User: Which surface of the Halobacterial output domain-containing protein does this minibinder cover?

Target: MDVTTLELRYDDERPASVALVDGLRTLEDPNAVVDELEFTLYDYVDPEALDALLADGSGDGDLVVSFSVDGYRVIMTNAGRVRIRTHE

Starting binder: SIRIYPAKTKKEAKKIIEIAEKLGISPIKLIVPRPRKKGGSLPVEVEFLNGPLSKKTLELAIKLVEKFLEEN

Co-folded model of the target and the binder:
Amino acid sequence: MDVTTLELRYDDERPASVALVDGLRTLEDPNAVVDELEFTLYDYVDPEALDALLADGSGDGDLVVSFSVDGYRVIMTNAGRVRIRTHE
Amino acid sequence: SIRIYPAKTKKEAKKIIEIAEKLGISPIKLIVPRPRKKGGSLPVEVEFLNGPLSKKTLELAIKLVEKFLEEN
Repeated sequence: MDVTTLELRYDDERPASVALVDGLRTLEDPNAVVDELEFTLYDYVDPEALDALLADGSGDGDLVVSFSVDGYRVIMTNAGRVRIRTHE
Repeated sequence: SIRIYPAKTKKEAKKIIEIAEKLGISPIKLIVPRPRKKGGSLPVEVEFLNGPLSKKTLELAIKLVEKFLEEN
């Protein structure tokens, strides 16, 4: 499997939703038409809930949130990591 | 071995919370299908890999996808 990966960190100063948006803009092909209604993060997940979940310290367990955004696979952990892969 | 719990409704999501909290199970994976305009689904997955599950954490996970869940 040939996968393009971008890895980003998030923390209290830059929440996961912001890091994800920054990463998606870095990977976006300038020549690709992105439907704003289809691309906005809110159409895929609730960004406030995403940040709250990943910042939640009430449990000691590891968790992974994953979903697809406009042909990218997004993988986020509660250890401060965001990974974005091409879907191929 | 991972246990997969699909949820389409708020009632199903609440049942998953009850089961996970009562049994303290991990790993589990919550899958919420998201309809695509072109006919496919793009699931949102929250995977709890280890450690004890808290009700707060499970409720936050449901909140992540709440707008895609049906009221029933």

Reply: It covers a strand edge and the neighboring helical surface. The binder's third strand pairs with the backbone of target D62, V64 and S66, while its second helix lies across target A49, A52 and L53. All structures and effects here come from calculation, not measurement. Each mutant is compared with the reference, the best design so far.

User: What about V to W at position 44?

Reply: Binder V44, in the pairing strand, rests against target V45 and F67. The mutation is predicted to weaken binding greatly. No reliable complex emerges, probably because the indole is too bulky here.

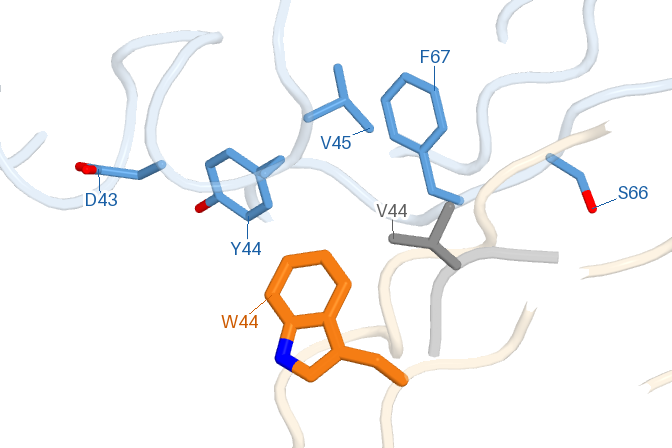
V to W at position 44 near target V45 and F67, with the old side chain gray, the new orange and target residues blue. In every panel, a dashed line is a polar contact in that particular model; the text follows the consensus of the predictions, so the two can differ.

User: And V to I at position 44 with T to S at position 57?

Reply: Binder V44 contacts target V45 and F67, and helical T57 hydrogen-bonds to target D56 and S58. The predicted effect is negative. I44 only grazes the target, and S57 keeps its bonding to D56 alone. Strand packing may suffer, though neither mutation is isolated.

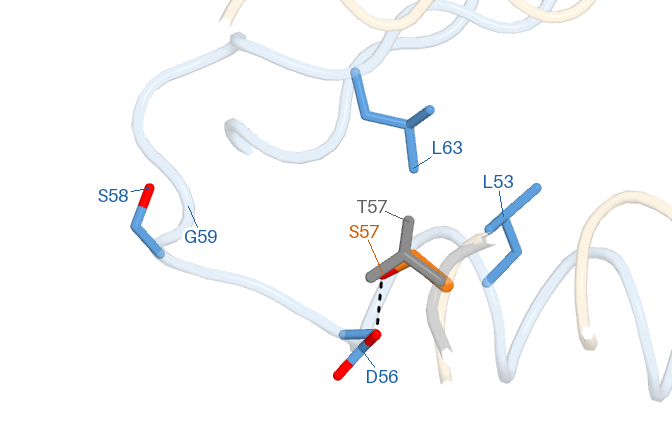
T to S at position 57, near target D56 and S58.

User: F to W at position 48, with T to S at position 57?

Reply: Binder F48, ending the strand, lies against target L63, while T57 bonds to target D56 and S58. The calculation favors this pair, which becomes the reference. W48 still meets L63, and S57 makes only glancing contacts. The larger ring may cover the leucine better, but the credit cannot be divided.

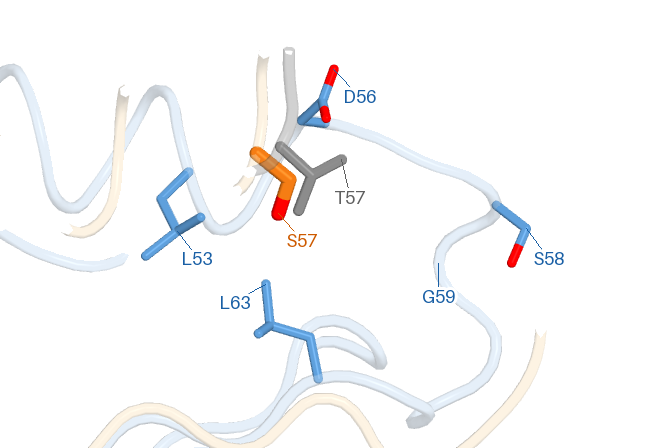
T to S at position 57, near target L53, D56 and L63.

User: What does R to M at position 34 do?

Reply: Binder R34 reaches from a loop to target Y44. The predicted effect is strongly negative. M34 meets target V45 instead, and the binder shifts, losing K56's salt bridge to target D56 and some L64 packing. That rearrangement plausibly explains the cost.

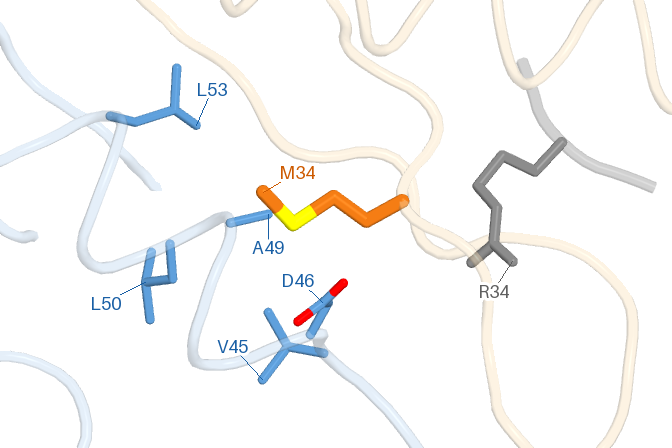
R to M at position 34, near target V45 and D46.

User: How about E to P at position 47?

Reply: Binder E47 pairs backbone to backbone with target V64. Proline is expected to hurt badly. No dependable binding mode remains, likely because proline lacks the amide hydrogen used in strand pairing and distorts strands.

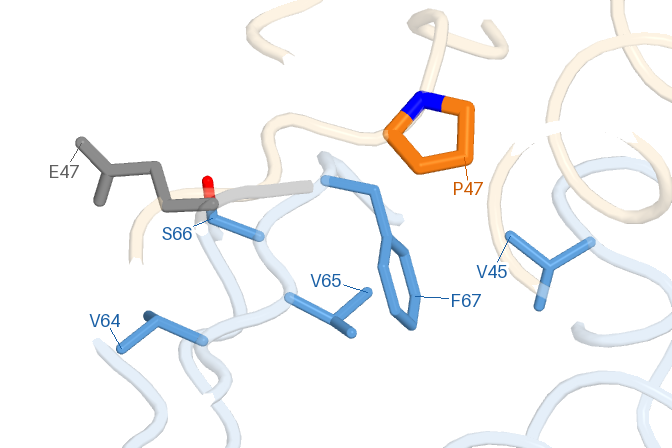
E to P at position 47, near target V64, V65 and S66.

User: R to P at position 34, plus W to F at position 48?

Reply: Binder R34 touches target Y44, and W48 touches target L63. This mutant is computed to be very unfavorable. P34 has no lasting contact, while F48 still reaches L63. A stiffer loop, a smaller ring or both could be responsible.

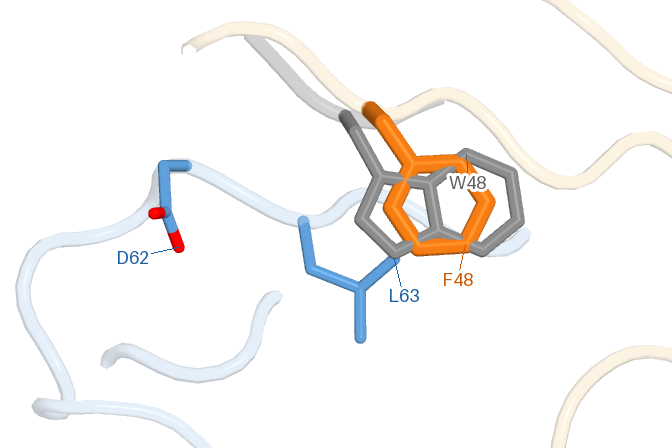
W to F at position 48, near target D62 and L63.

User: And L to V at position 60?

Reply: From the helix, binder L60 nestles against target A52 and L53. Valine is strongly disfavored by the calculation. The binder finds no convincing placement, perhaps because valine has less reach and suits helices less well.

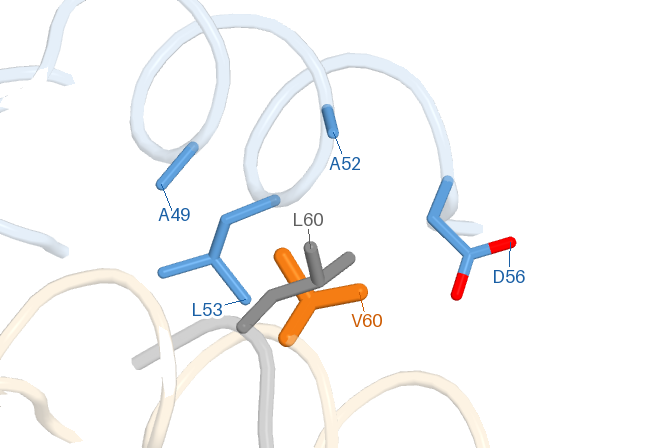
L to V at position 60, near target A52 and L53.

User: What about G to N at position 40?

Reply: Binder G40, in a loop, just brushes target H87. The predicted effect is roughly neutral, and the reference stays. N40 makes no persistent contact, so its amide probably adds little.

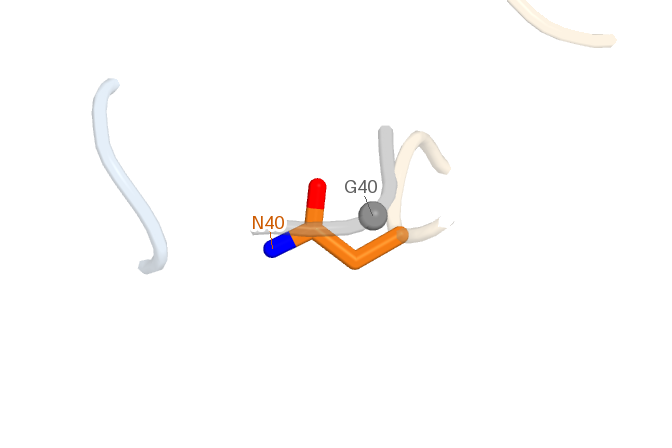
G to N at position 40, with no target residue near enough to show.

User: L to S at position 42, with S to R at position 57?

Reply: Binder loop residue L42 leans on target R73 and H87, while S57 skims target L53, D56 and L63. Together the mutations are predicted to weaken binding sharply. Yet S42 hydrogen-bonds to target S68, and R57 forms a salt bridge with target D62. These polar contacts may not repay the lost leucine packing and the cost of shedding water.

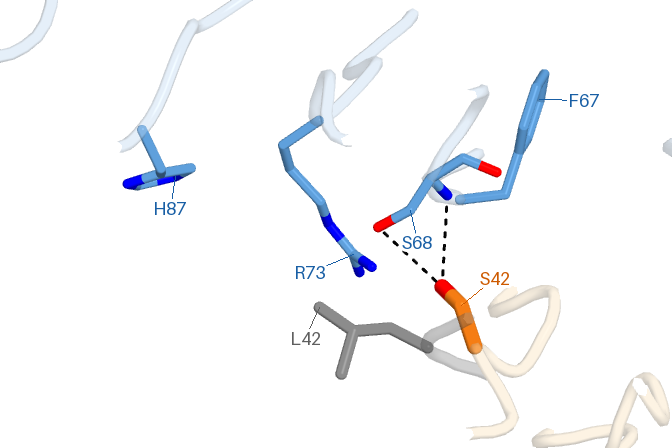
L to S at position 42, near target S68, R73 and H87.

User: How about L to W at position 64 and F to L at position 68?

Reply: On the binder's helix, L64 sits among target V45, A49 and L50, with a backbone bond to D46, and F68 covers target D43 and Y44. The pair is expected to hurt severely. No trustworthy complex results. Crowding at 64 or loss of the ring at 68 could explain it.

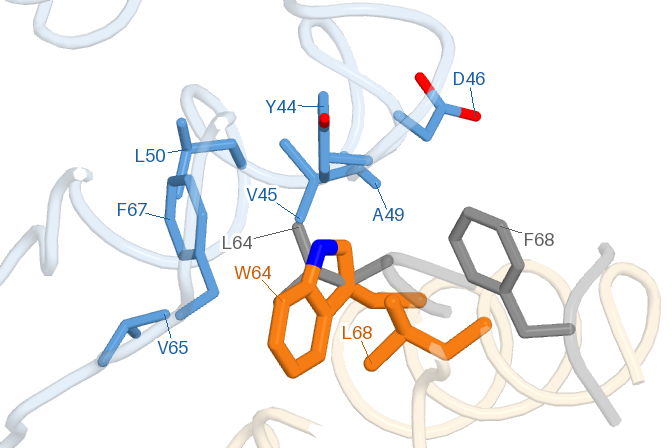
L to W at position 64 and F to L at position 68, near target Y44, V45, A49 and L50.

User: W to M at position 48, with F to S at position 68?

Reply: Binder W48 contacts target L63, and F68 contacts target D43 and Y44. The combination is computed to be unfavorable. M48 lies against target D62 and L63, but S68 hardly reaches its neighbors. Losing aromatic surface at either site may matter.

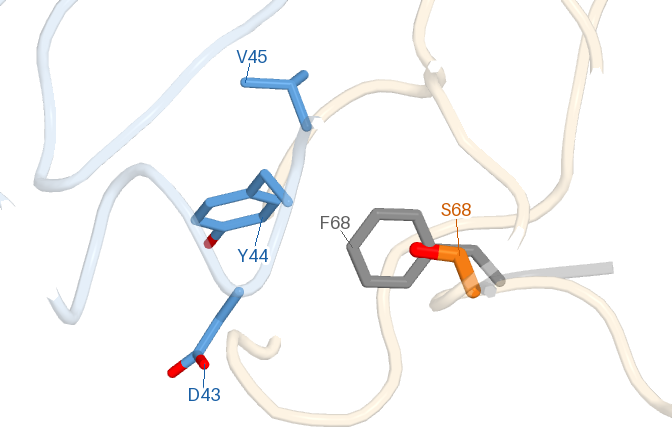
F to S at position 68, near target D43 and Y44.

User: And R to Y at position 34 with E to D at position 71?

Reply: Binder R34 rests on target Y44, while E71, near the binder's end, has no stable contact. The predicted effect is positive, making this the reference. Neither new residue steadily touches the target. Binder L64 trades target A49 for V65, among other changes, but the contacts do not clearly explain the gain.

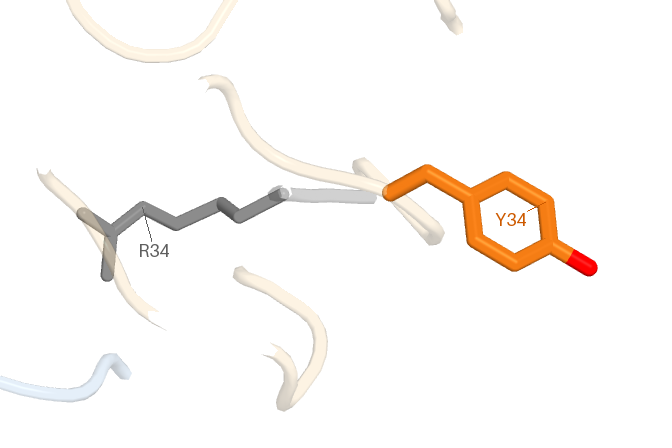
R to Y at position 34, with no target residue within drawing range.

User: P to E at position 43, plus V to K at position 44?

Reply: The backbone of binder P43, just before the strand, bonds to target R73, and V44 meets target F67. The calculation heavily disfavors this mutant. It yields no credible arrangement, possibly because lysine puts charge against a nonpolar patch, or because the loop loosens without proline.

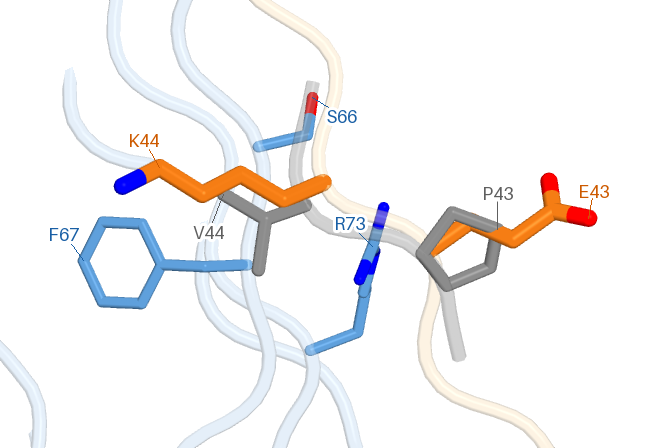
P to E at position 43 and V to K at position 44, near target F67 and R73.

User: What does L to I at position 53 do?

Reply: Binder L53 sits in a loop without a regular target partner. Isoleucine is expected to hurt. I53 grazes target D60 and nearby binder residues gain packing, so the contacts leave the loss unexplained.

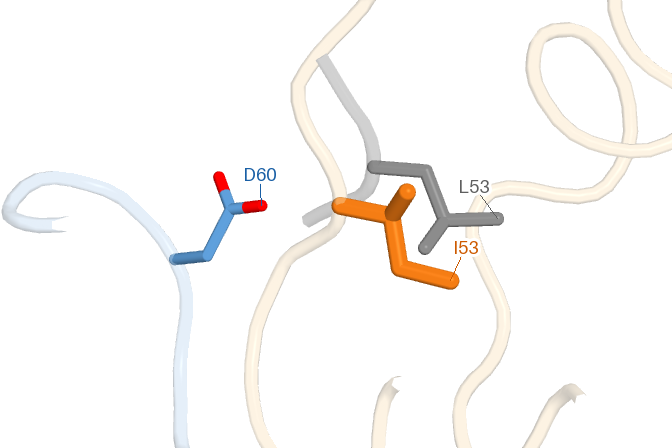
L to I at position 53, near target D60.

User: And P to H at position 6?

Reply: Binder P6, in the first strand, has no sustained target contact. Histidine is predicted to strengthen binding, and this mutant becomes the reference. H6 also stays off the interface, but binder Y34 now meets target Y44, and L42's backbone bonds to target S68 and R73, while some other contacts fade. The effect is probably indirect, perhaps through a more regular first strand.

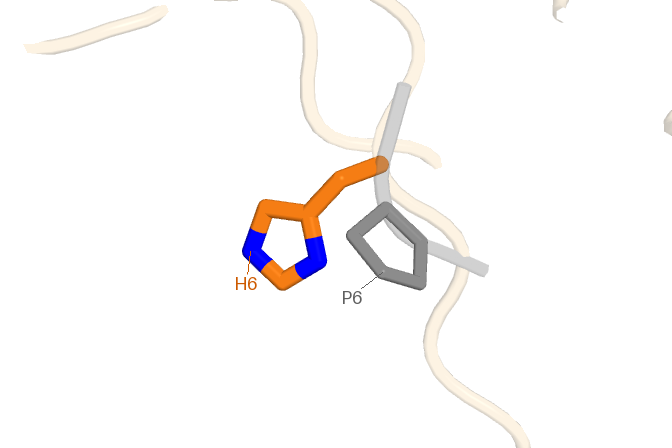
P to H at position 6, with no target residue close enough to draw.

User: K to P at position 38, with L to K at position 49?

Reply: Both lie in binder loops. K38 bonds to target D43's backbone and touches Y44, while L49 pairs with target D62's backbone and rests against D62 and V64. Predicted binding is essentially unchanged, so the reference stands. P38 loses its hold, while K49 keeps the leucine's contacts, presumably through its backbone and long aliphatic stem.

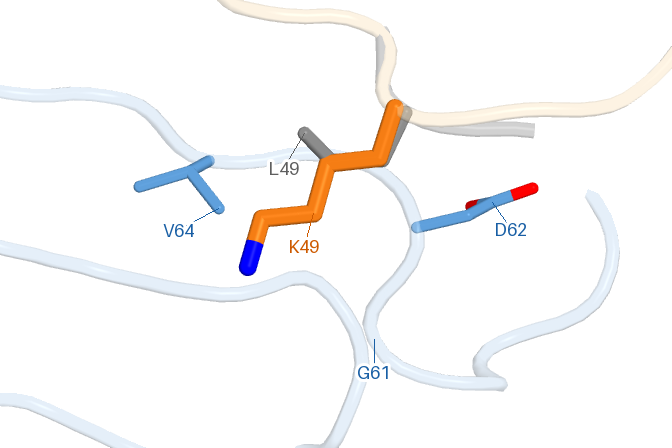
L to K at position 49, near target D62 and V64.

User: Which design comes out best overall?

Reply: It carries P to H at position 6, R to Y at position 34, F to W at position 48, T to S at position 57 and E to D at position 71. The calculation favors it greatly over the start and models its interface confidently.

Final binder: SIRIYHAKTKKEAKKIIEIAEKLGISPIKLIVPYPRKKGGSLPVEVEWLNGPLSKKSLELAIKLVEKFLEDN

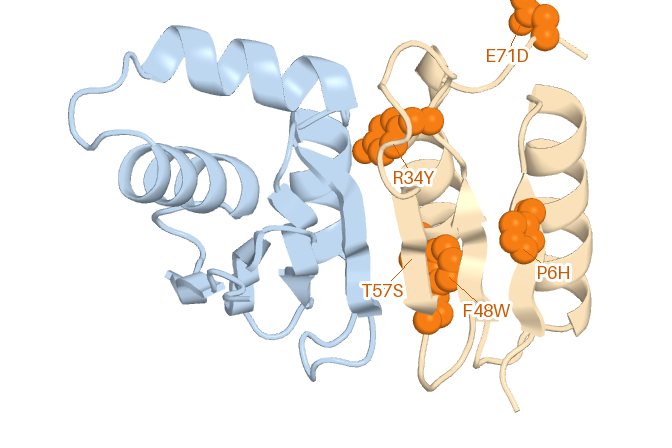
The final complex, with the target pale blue, the binder pale orange and the changed side chains as orange spheres.

User: What does this target want from a binder?

Reply: The predictions favor backbone pairing from binder positions 45, 47 and 49 to target S66, V64 and D62. Alongside it, they favor compact valine at 44 against target F67, with valine retained at 46 against V65 and a large aromatic at 48 over L63. On the binder's helix, they favor keeping leucines at 60 and 64 against the target's nonpolar helical patch, F68 on target Y44, and K56 opposite target D56. The preferred binder loop places Y34 on target Y44 and L42 on target R73. The preferences at 42, 48, 64 and 68, and for tyrosine at 34, rest on paired mutations and are less certain.

The predictions argue against proline within the pairing strand, bulk or probably charge at 44, methionine at 34 and shortening L60. They also suggest that extra polar contacts need not help, whereas a mutation outside the interface can.